# Fitting a minibinder to leucyl/phenylalanyl-tRNA--protein transferase

The surface covered by this binder centers on an exposed, tryptophan-rich strand, flanked by hydrophobic loops and a patch formed by helices. It belongs to leucyl/phenylalanyl-tRNA--protein transferase from Actinomycetota. The 63-residue binder pairs its first strand with the exposed one, backbone to backbone, and arranges its helices and loops on either side.

Target sequence: MLTAYRLGVFPMGLGEGGTPPMGWWCPTWRGVLRPGHVHVSRSLRRSLRSFEVTVDEDFAAVVAACADPDRDGHWITPDVVAAYTELHALGWAHSVEVRDGDGTLVGGLYGIAVGGLFAGESMFHHATDASKAALVHLDRMIAADGDPRRIIDVQWRTPHLGSLGIEEIHRQEYLARLRLALEAPTPDLASLV

Starting binder sequence: MFSLEELMELYDNEEYKGLTKEELEEKARRMLKENPHQKYYKEVLVIIVVGGRAYEFDLDPNQ

Folding the sequences together gives this model.
Amino acid sequence: MLTAYRLGVFPMGLGEGGTPPMGWWCPTWRGVLRPGHVHVSRSLRRSLRSFEVTVDEDFAAVVAACADPDRDGHWITPDVVAAYTELHALGWAHSVEVRDGDGTLVGGLYGIAVGGLFAGESMFHHATDASKAALVHLDRMIAADGDPRRIIDVQWRTPHLGSLGIEEIHRQEYLARLRLALEAPTPDLASLV
Amino acid sequence: MFSLEELMELYDNEEYKGLTKEELEEKARRMLKENPHQKYYKEVLVIIVVGGRAYEFDLDPNQ
């Protein structure tokens, strides 16, 4: 699985409900965020004050929330959960947890960190702006050392993500930037919280 | 864009050796249409490795 991220492809099951055979996907136009360039509107900045954000405190809960069938998470099968759980135990997969003032998990994201690449796999929210809060904090953590080779991959630019400064780049440019990103040190996200 | 060596490091779907290239493409097109984010795709390359062979499909959800 890590080999696929180094190549610039991501997995998706091609059978019913995301079951085998396994496919590897590379969009012609890739959604990316340049670390440090997330757009934070005034209203988003206000919303962020109501959230507490952590890293790697409950990876299982974040993946389970993303896998919820009611949120189009059916492609996140038990086999996918097991694979990312193993990658998390090995230190390659990470979660960002967003909790409200009551301590309730109301948003988050998970993904893979390999060198200067962070590949965001999925996100969820139960409260307004909670998934955006996760991405804003991730962006700040990845940008912290100022290394220009770092890149955040989100596969596609959706309208939800477009308001945050996600850009589309051609696959050829993505793969070129990825080769440089992989030369950067893999960040220790747990130490940056 | 990808070398054969790079593609052979991806998961091999050996249990699907009996499928034709056309059947593999049909599975990829179906999954593209079933994906809830299909409306955000413009074009996508799908790679399937079966029996030590790599198949590449450039797909457009509007074709």
């Amino acid at each position: 699985m890590l080999t696929a991220y180094r190549l610039g492809v991501f997995p998706m099951g091609l059978g019913e409900g995301g079951t085998p055979p396994m496919g590897w996907w590379c969009p012609t136009w890739r959604g990316v965020l340049r670390p440090g360039h997330v757009h934070v509107s005034r209203s988003l900045r206000r919303s962020l004050r109501s959230f507490e954000v952590t890293v790697d405190e409950d990876f299982a809960a974040v993946v389970a929330a993303c896998a919820d069938p009611d949120r189009d998470g059916h492609w996140i099968t038990p086999d996918v959960v097991a694979a990312y759980t193993e990658l998390h135990a090995l230190g390659w997969a990470h979660s960002v947890e967003v909790r409200d003032g009551d301590g309730t998990l109301v948003g988050g994201l998970y993904g893979i960190a390999v060198g200067g690449l962070f590949a965001g796999e999925s996100m969820f929210h139960h409260a307004t702006d909670a998934s955006k809060a996760a991405l804003v904090h991730l962006d700040r953590m990845i940008a912290a050392d100022g290394d220009p080779r770092r890149i955040i991959d989100v596969q596609w630019r959706t309208p939800h993500l477009g308001s945050l400064g996600i850009e589309e780049i051609h696959r050829q440019e993505y793969l070129a930037r990825l080769r440089l990103a992989l030369e950067a040190p893999t960040p220790d996200l747990a130490s940056l919280v | 864009m990808f070398s054969l060596e790079e593609l052979m490091e991806l998961y091999d779907n050996e249990e699907y050796k009996g499928l034709t290239k056309e059947e593999l493409e049909e599975k990829a097109r179906r999954m593209l249409k079933e994906n809830p984010h299909q409306k955000y795709y413009k074009e996508v390359l799908v790679i399937i490795v079966v029996g030590g062979r790599a198949y590449e499909f450039d797909l457009d959800p509007n074709q």

All structures and outcomes here come from a structural model, so they are plausible predictions that no experiment has checked. Each trial makes several changes to the current lead, the best binder design up to that point.

## The paired strands

Trial 1 introduces Gln38Leu and Val44Ile, and the design is predicted to bind more tightly. In a binder loop, Gln38 has no lasting contact, whereas leucine rests against target Met12. On the first strand, isoleucine keeps valine's contacts with target Trp25 and Pro27 and adds Phe10 and Cys26. Both changes plausibly cover more nonpolar surface, and both pass into the current lead.

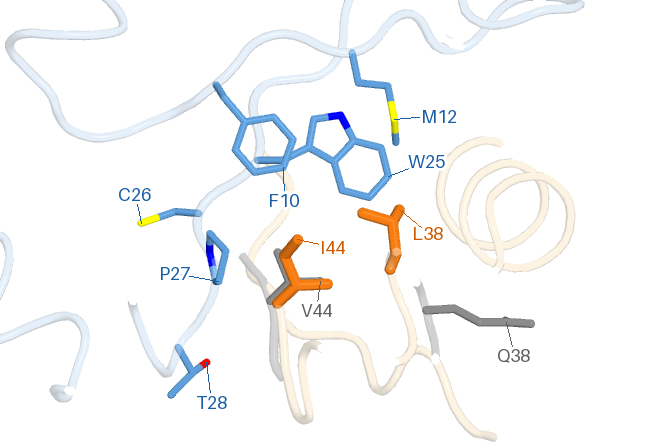
Val44Ile and Gln38Leu, with old side chains in gray and new ones in orange, beside target Phe10, Met12, Trp25 and Pro27 in blue. Each close-up shows one of several predicted models, with close polar atoms joined by dashes; the discussion ignores those that don't recur across predictions.

In trial 2, Glu6Lys and Leu45Arg leave predicted binding about the same. Lysine in the first helix lies against target Leu7, as glutamate does. Arginine preserves the strand's backbone hydrogen bond to target Cys26, but loses leucine's packing there and brings a positive charge near target Arg171, with no evident net cost. Neither change is kept.

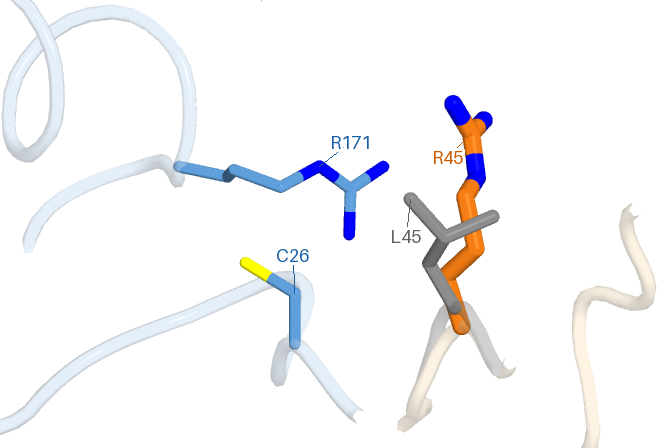
Leu45Arg beside target Cys26 and Arg171.

## The loops around the binder's helices

Trial 3, Tyr11Ile with Glu15Met, is computed to be neutral. Isoleucine in the loop after the first helix retains target Trp24 but gives up Met22, and methionine loses glutamate's contact with target Pro21. The lost contacts appear dispensable, and the current lead stands.

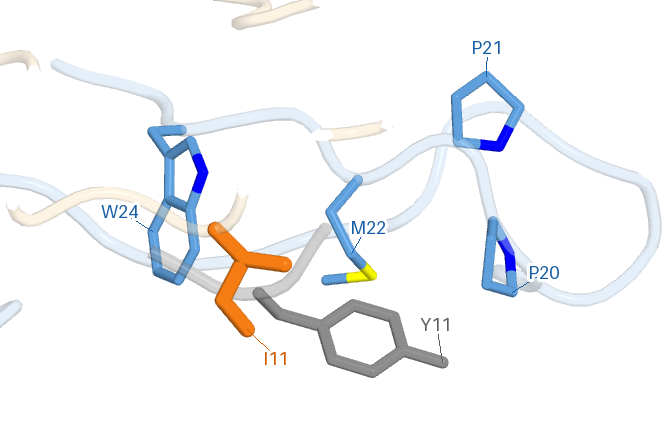
Tyr11Ile near target Met22 and Trp24.

Trial 4 combines Phe2Tyr, Glu6Leu and Asn35Tyr, and is predicted to diminish binding. Binder Tyr2 keeps target Val9 and Leu175 and adds Leu7, which binder position 6 also continues to touch. Binder Tyr35 trades a glancing contact with target Met12 for packing against His74 and Trp75 and hydrogen bonds to the Gly17 and Gly18 backbone. These added contacts do not explain the decline, though a hydroxyl at position 2 may be costly among hydrophobic neighbors. The changes are dropped.

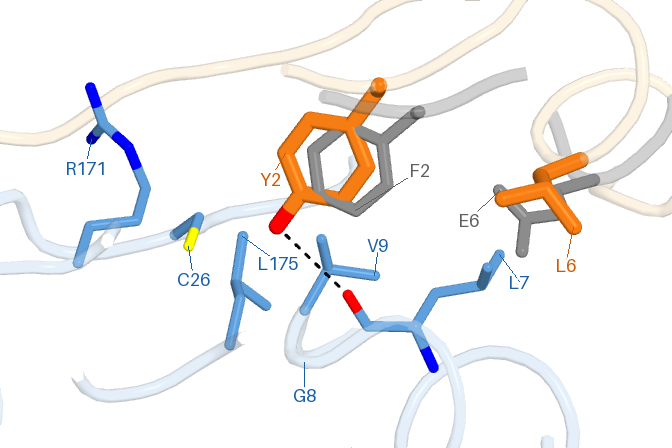
Phe2Tyr and Glu6Leu with target Leu7, Val9 and Leu175.

With Tyr11Val and Asn13Ala, trial 5 is about as likely to bind as the current lead, by the model. Valine touches target Trp24 but no longer Met22. Alanine stays against target Pro21 but cannot make asparagine's hydrogen bond to the Met22 backbone. A new bond from binder Tyr16 to the backbone of target Leu14 may compensate. The current lead is retained.

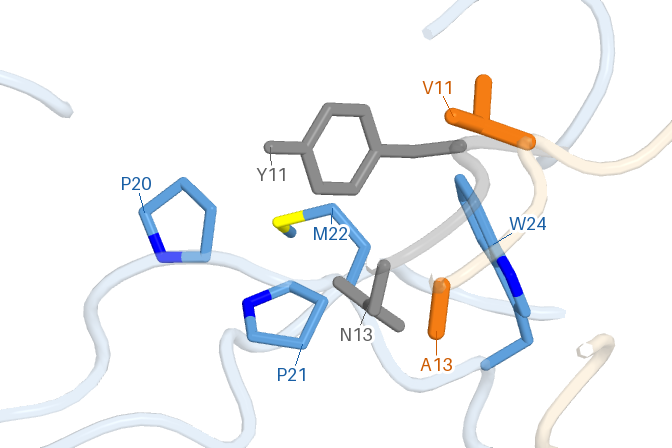
Asn13Ala and Tyr11Val beside target Pro21, Met22 and Trp24.

Glu6Gly, Glu9Ala and Asn35Val, in trial 6, are expected neither to help nor to hurt. Glycine nearly loses touch with target Leu7, and alanine, like glutamate, only grazes target Thr3. Valine settles against target Met12 and Trp75, a hydrophobic gain that may offset the weaker helix contact. None is carried forward.

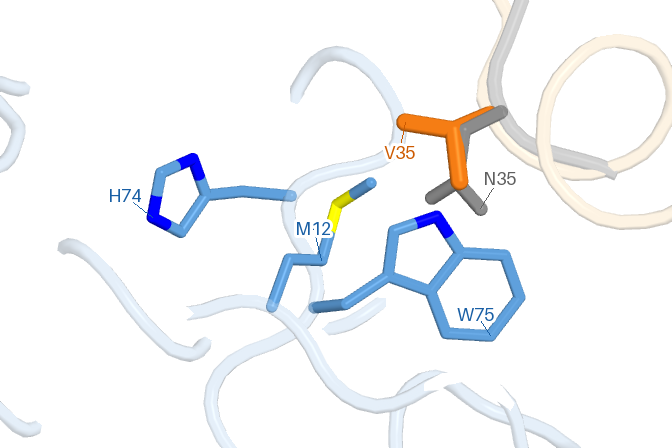
Asn35Val with target Met12, His74 and Trp75.

## The surface around target Trp25

Trial 7 makes Tyr16Phe and Ile44Val, and the design is predicted to bind more weakly. Either ring at binder loop position 16 meets target Leu14 and Pro21. Valine keeps target Trp25, Cys26 and Pro27 but falls short of Phe10. Read alongside trial 1, this suggests that isoleucine's extra carbon matters, although neither trial isolates it. The current lead stays.

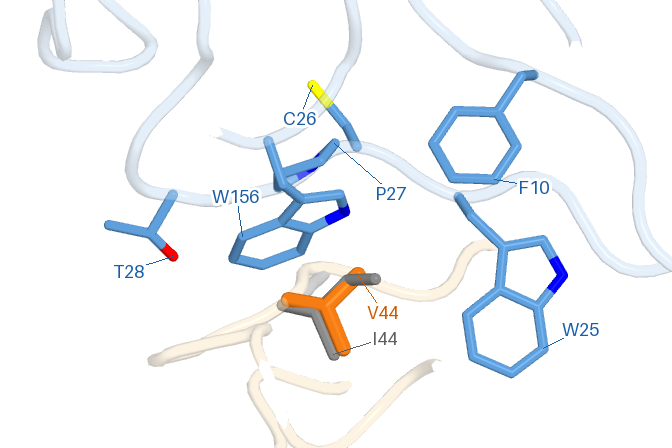
Ile44Val among target Phe10, Trp25, Cys26 and Pro27.

In trial 8, Glu15Ile and Ala28Asn are computed to be strongly unfavorable. Isoleucine loses target Pro21, but the same loss is tolerated in trial 3. Suspicion therefore falls on the binder's second helix, where Ala28 brushes target Leu14 and Trp25 and asparagine brushes only Leu14. A larger, polar group may fit poorly there. The salt bridge from binder Asp58 to target Arg171 also disappears, and the variant is set aside.

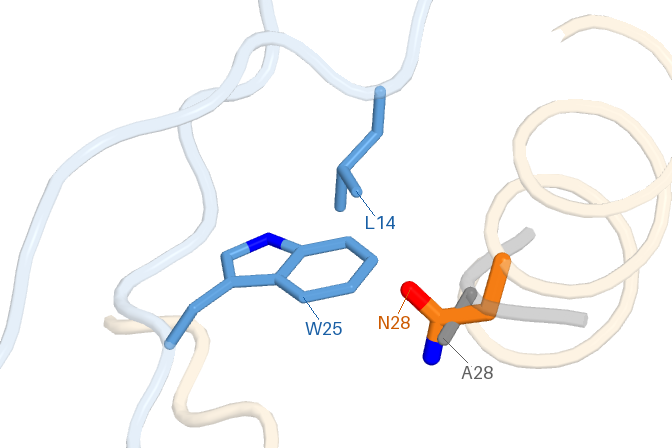
Ala28Asn beside target Leu14 and Trp25.

Trial 9 brings Met31Gln, His37Lys and Asp58Glu, which together are predicted to boost binding. Glutamine in the second helix preserves methionine's packing against target Leu14 and Trp25 while adding a hydrogen bond to the Gly13 backbone. In the following loop, lysine keeps histidine's contact with target Trp75 and extends to Met12. Glutamate on the second strand maintains the salt bridge to target Arg171. All three join the current lead, with their separate contributions unresolved.

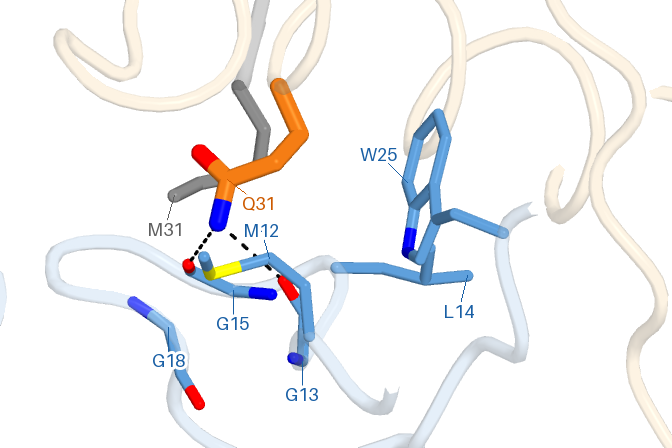
Met31Gln with target Gly13, Leu14 and Trp25.

## The flanks of the central strand

Phe2Leu, Ala28Glu, Asn35Arg and Glu58Tyr make trial 10 far less likely to bind, by the model. The binder cannot be placed reliably, so only the old contacts offer clues. The changes remove a ring from target Leu7, Val9 and Leu175, add charges at sites that face target Leu14 and Met12, and take away the acidic partner of target Arg171. Any could contribute, and none is kept.

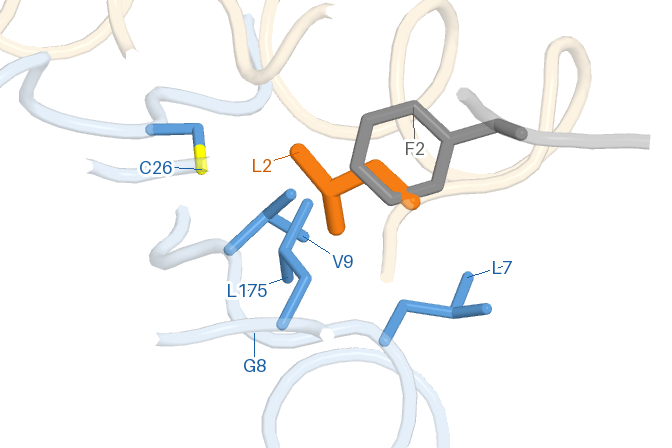
Phe2Leu, with the variant laid onto the earlier design's pose, near target Leu7, Val9 and Leu175.

Trial 11 combines Met1Gln, Tyr11Pro, Tyr16Phe and Tyr41Phe, all in loops, and is computed to be favorable. Glutamine sheds most of methionine's contacts, just grazing target Leu175. Proline keeps target Trp24 but not Met22, and binder Phe16 stays on target Pro20 and Pro21. Binder Phe41 adds target Gln155 and Trp156 to Phe10 and Pro27, perhaps because the ring seats better without its hydroxyl. Binder Lys37 also gains a salt bridge to target Glu121. The whole set enters the current lead.

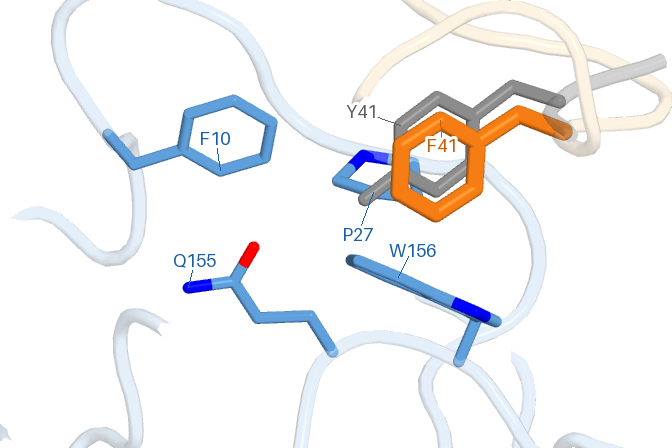
Tyr41Phe among target Phe10, Pro27, Gln155 and Trp156.

In trial 12, Glu6Asp and Glu23Gln have little predicted effect on binding. The shorter acid still reaches target Leu7, and position 23 in the binder's second helix makes no consistent contact in either form. The current lead is unchanged.

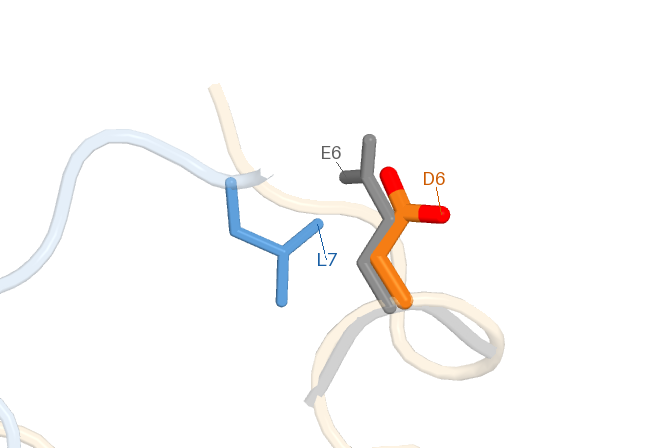
Glu6Asp beside target Leu7.

Trial 13 pairs Ala28Tyr with Lys37Gln and is expected to hurt binding greatly. Binder Lys37 lies along target Phe10, Met12 and Trp75, with polar bonds to Glu121 and Gln155; glutamine keeps only Trp75. Tyrosine reaches target Pro21, Met22 and Trp25 and bonds to the Met22 backbone, while binder Asn13 loses its own bond there. Both the missing charge and displacement by the bulky ring may be responsible. The pair is discarded.

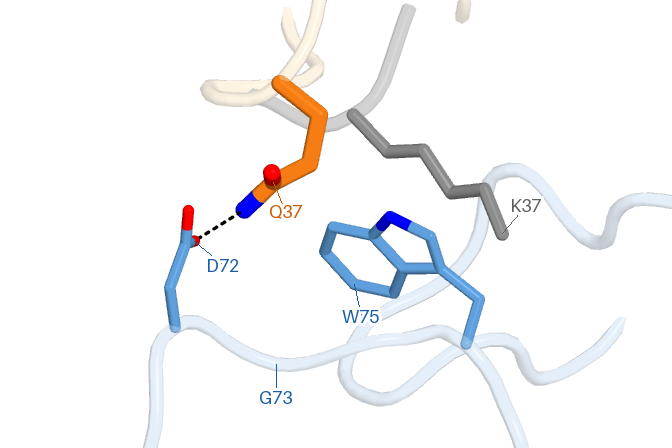
Lys37Gln, with the old binder laid onto the new pose, near target Asp72, Gly73 and Trp75.

Glu6Asp, Lys21Glu and Asp60Ser are computed to be neutral in trial 14. Aspartate again touches target Leu7. Binder positions 21, in the second helix, and 60, in the tail, have no regular target partner before or after, which may explain why their charges matter little. The changes are not adopted.

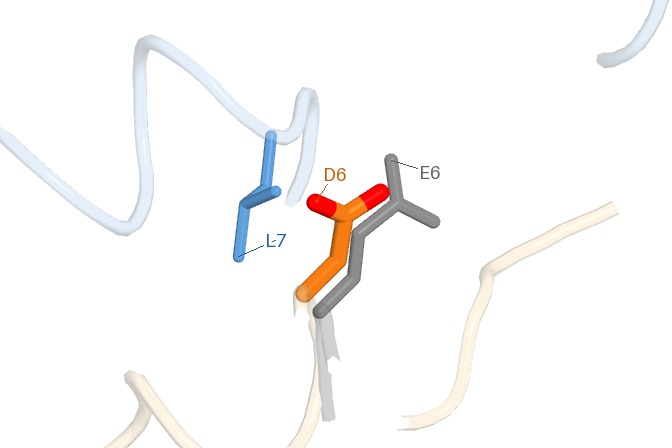
Glu6Asp shown with target Leu7.

## The target's tryptophans

Trial 15 introduces Ala28Tyr, Asn35Met, Val46Trp and Ile47Trp, and the design is predicted to bind much more weakly. Tyrosine presses against target Leu14 and Pro21, while methionine keeps target Met12. On the binder's first strand, Trp46 exchanges target Gly23 for Leu14 while keeping Trp25, and binder Trp47 adds target Val9 and Cys26 with its backbone bond to Trp24 intact. Binder Lys27 and Lys37, however, lose target Leu14 and Phe10 respectively. So much bulk may distort the fit, and the current lead remains.

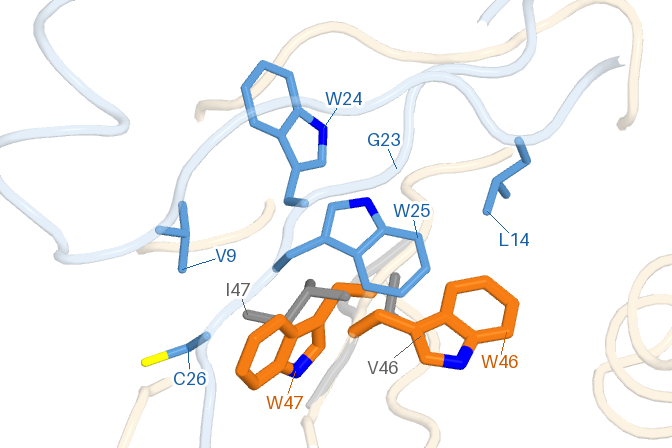
Ile47Trp and Val46Trp with target Val9, Leu14, Trp24, Trp25 and Cys26.

In trial 16, Leu32Tyr and Tyr40Lys leave expected binding essentially level. Neither old side chain has a stable target contact. The new helix tyrosine meets target Trp25, and the loop lysine touches target Trp156 and forms a salt bridge with Asp72. Binder Pro36 loses that same aspartate, but the contacts do not clearly explain the lack of gain. Neither change is kept.

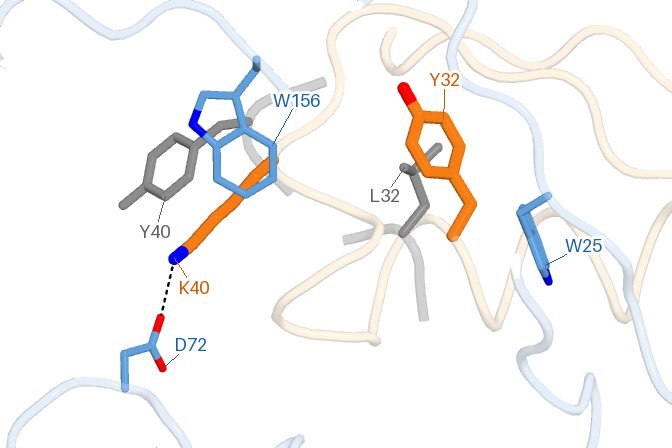
Tyr40Lys and Leu32Tyr beside target Trp25, Asp72 and Trp156.

## What the target wants from a binder

The best design is that of trial 11, which also carries the changes from trials 1 and 9. It is predicted to bind far more tightly than the starting design, with a confidently modelled interface.

Final binder sequence: QFSLEELMELPDNEEFKGLTKEELEEKARRQLKENPKLKYFKEILVIIVVGGRAYEFELDPNQ

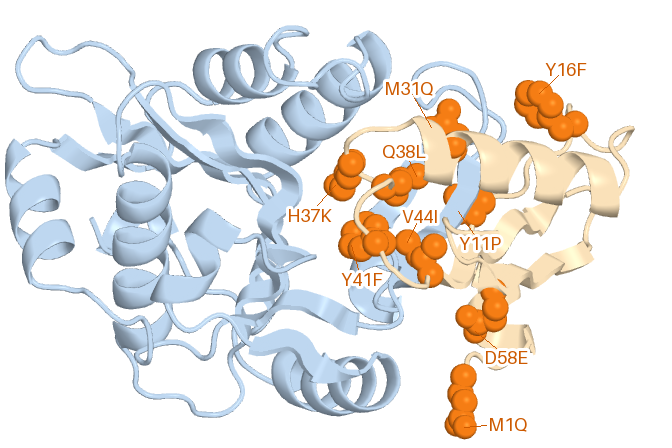
The whole final complex, with the target in pale blue, the binder in pale orange and side chains that differ from the start as orange spheres.

The predictions favor a binder whose residues 43, 45 and 47 pair through the backbone with target Thr28, Cys26 and Trp24. Beside this strand, they favor hydrophobic side chains, as in binder Leu38, Phe41 and Ile44, over target Phe10, Trp25, Pro27 and Trp156. Binder position 37 suits a long, positive side chain that crosses nonpolar surface to reach target Glu121. The favored design also has glutamine at 31 against target Trp25, an acid at 58 facing target Arg171, and phenylalanine at 2 on target Leu7, Val9 and Leu175. Because the changes come in groups, each preference is an inference.

Binder positions 6 and 11 tolerate varied side chains. Position 28 appears best left as alanine, since every variant that enlarges it is predicted to bind far more weakly, though always alongside other changes. The predictions also caution against removing binder Lys37 or crowding positions 46 and 47 with tryptophans. They favor modest substitutions that extend the fit while preserving the central contacts.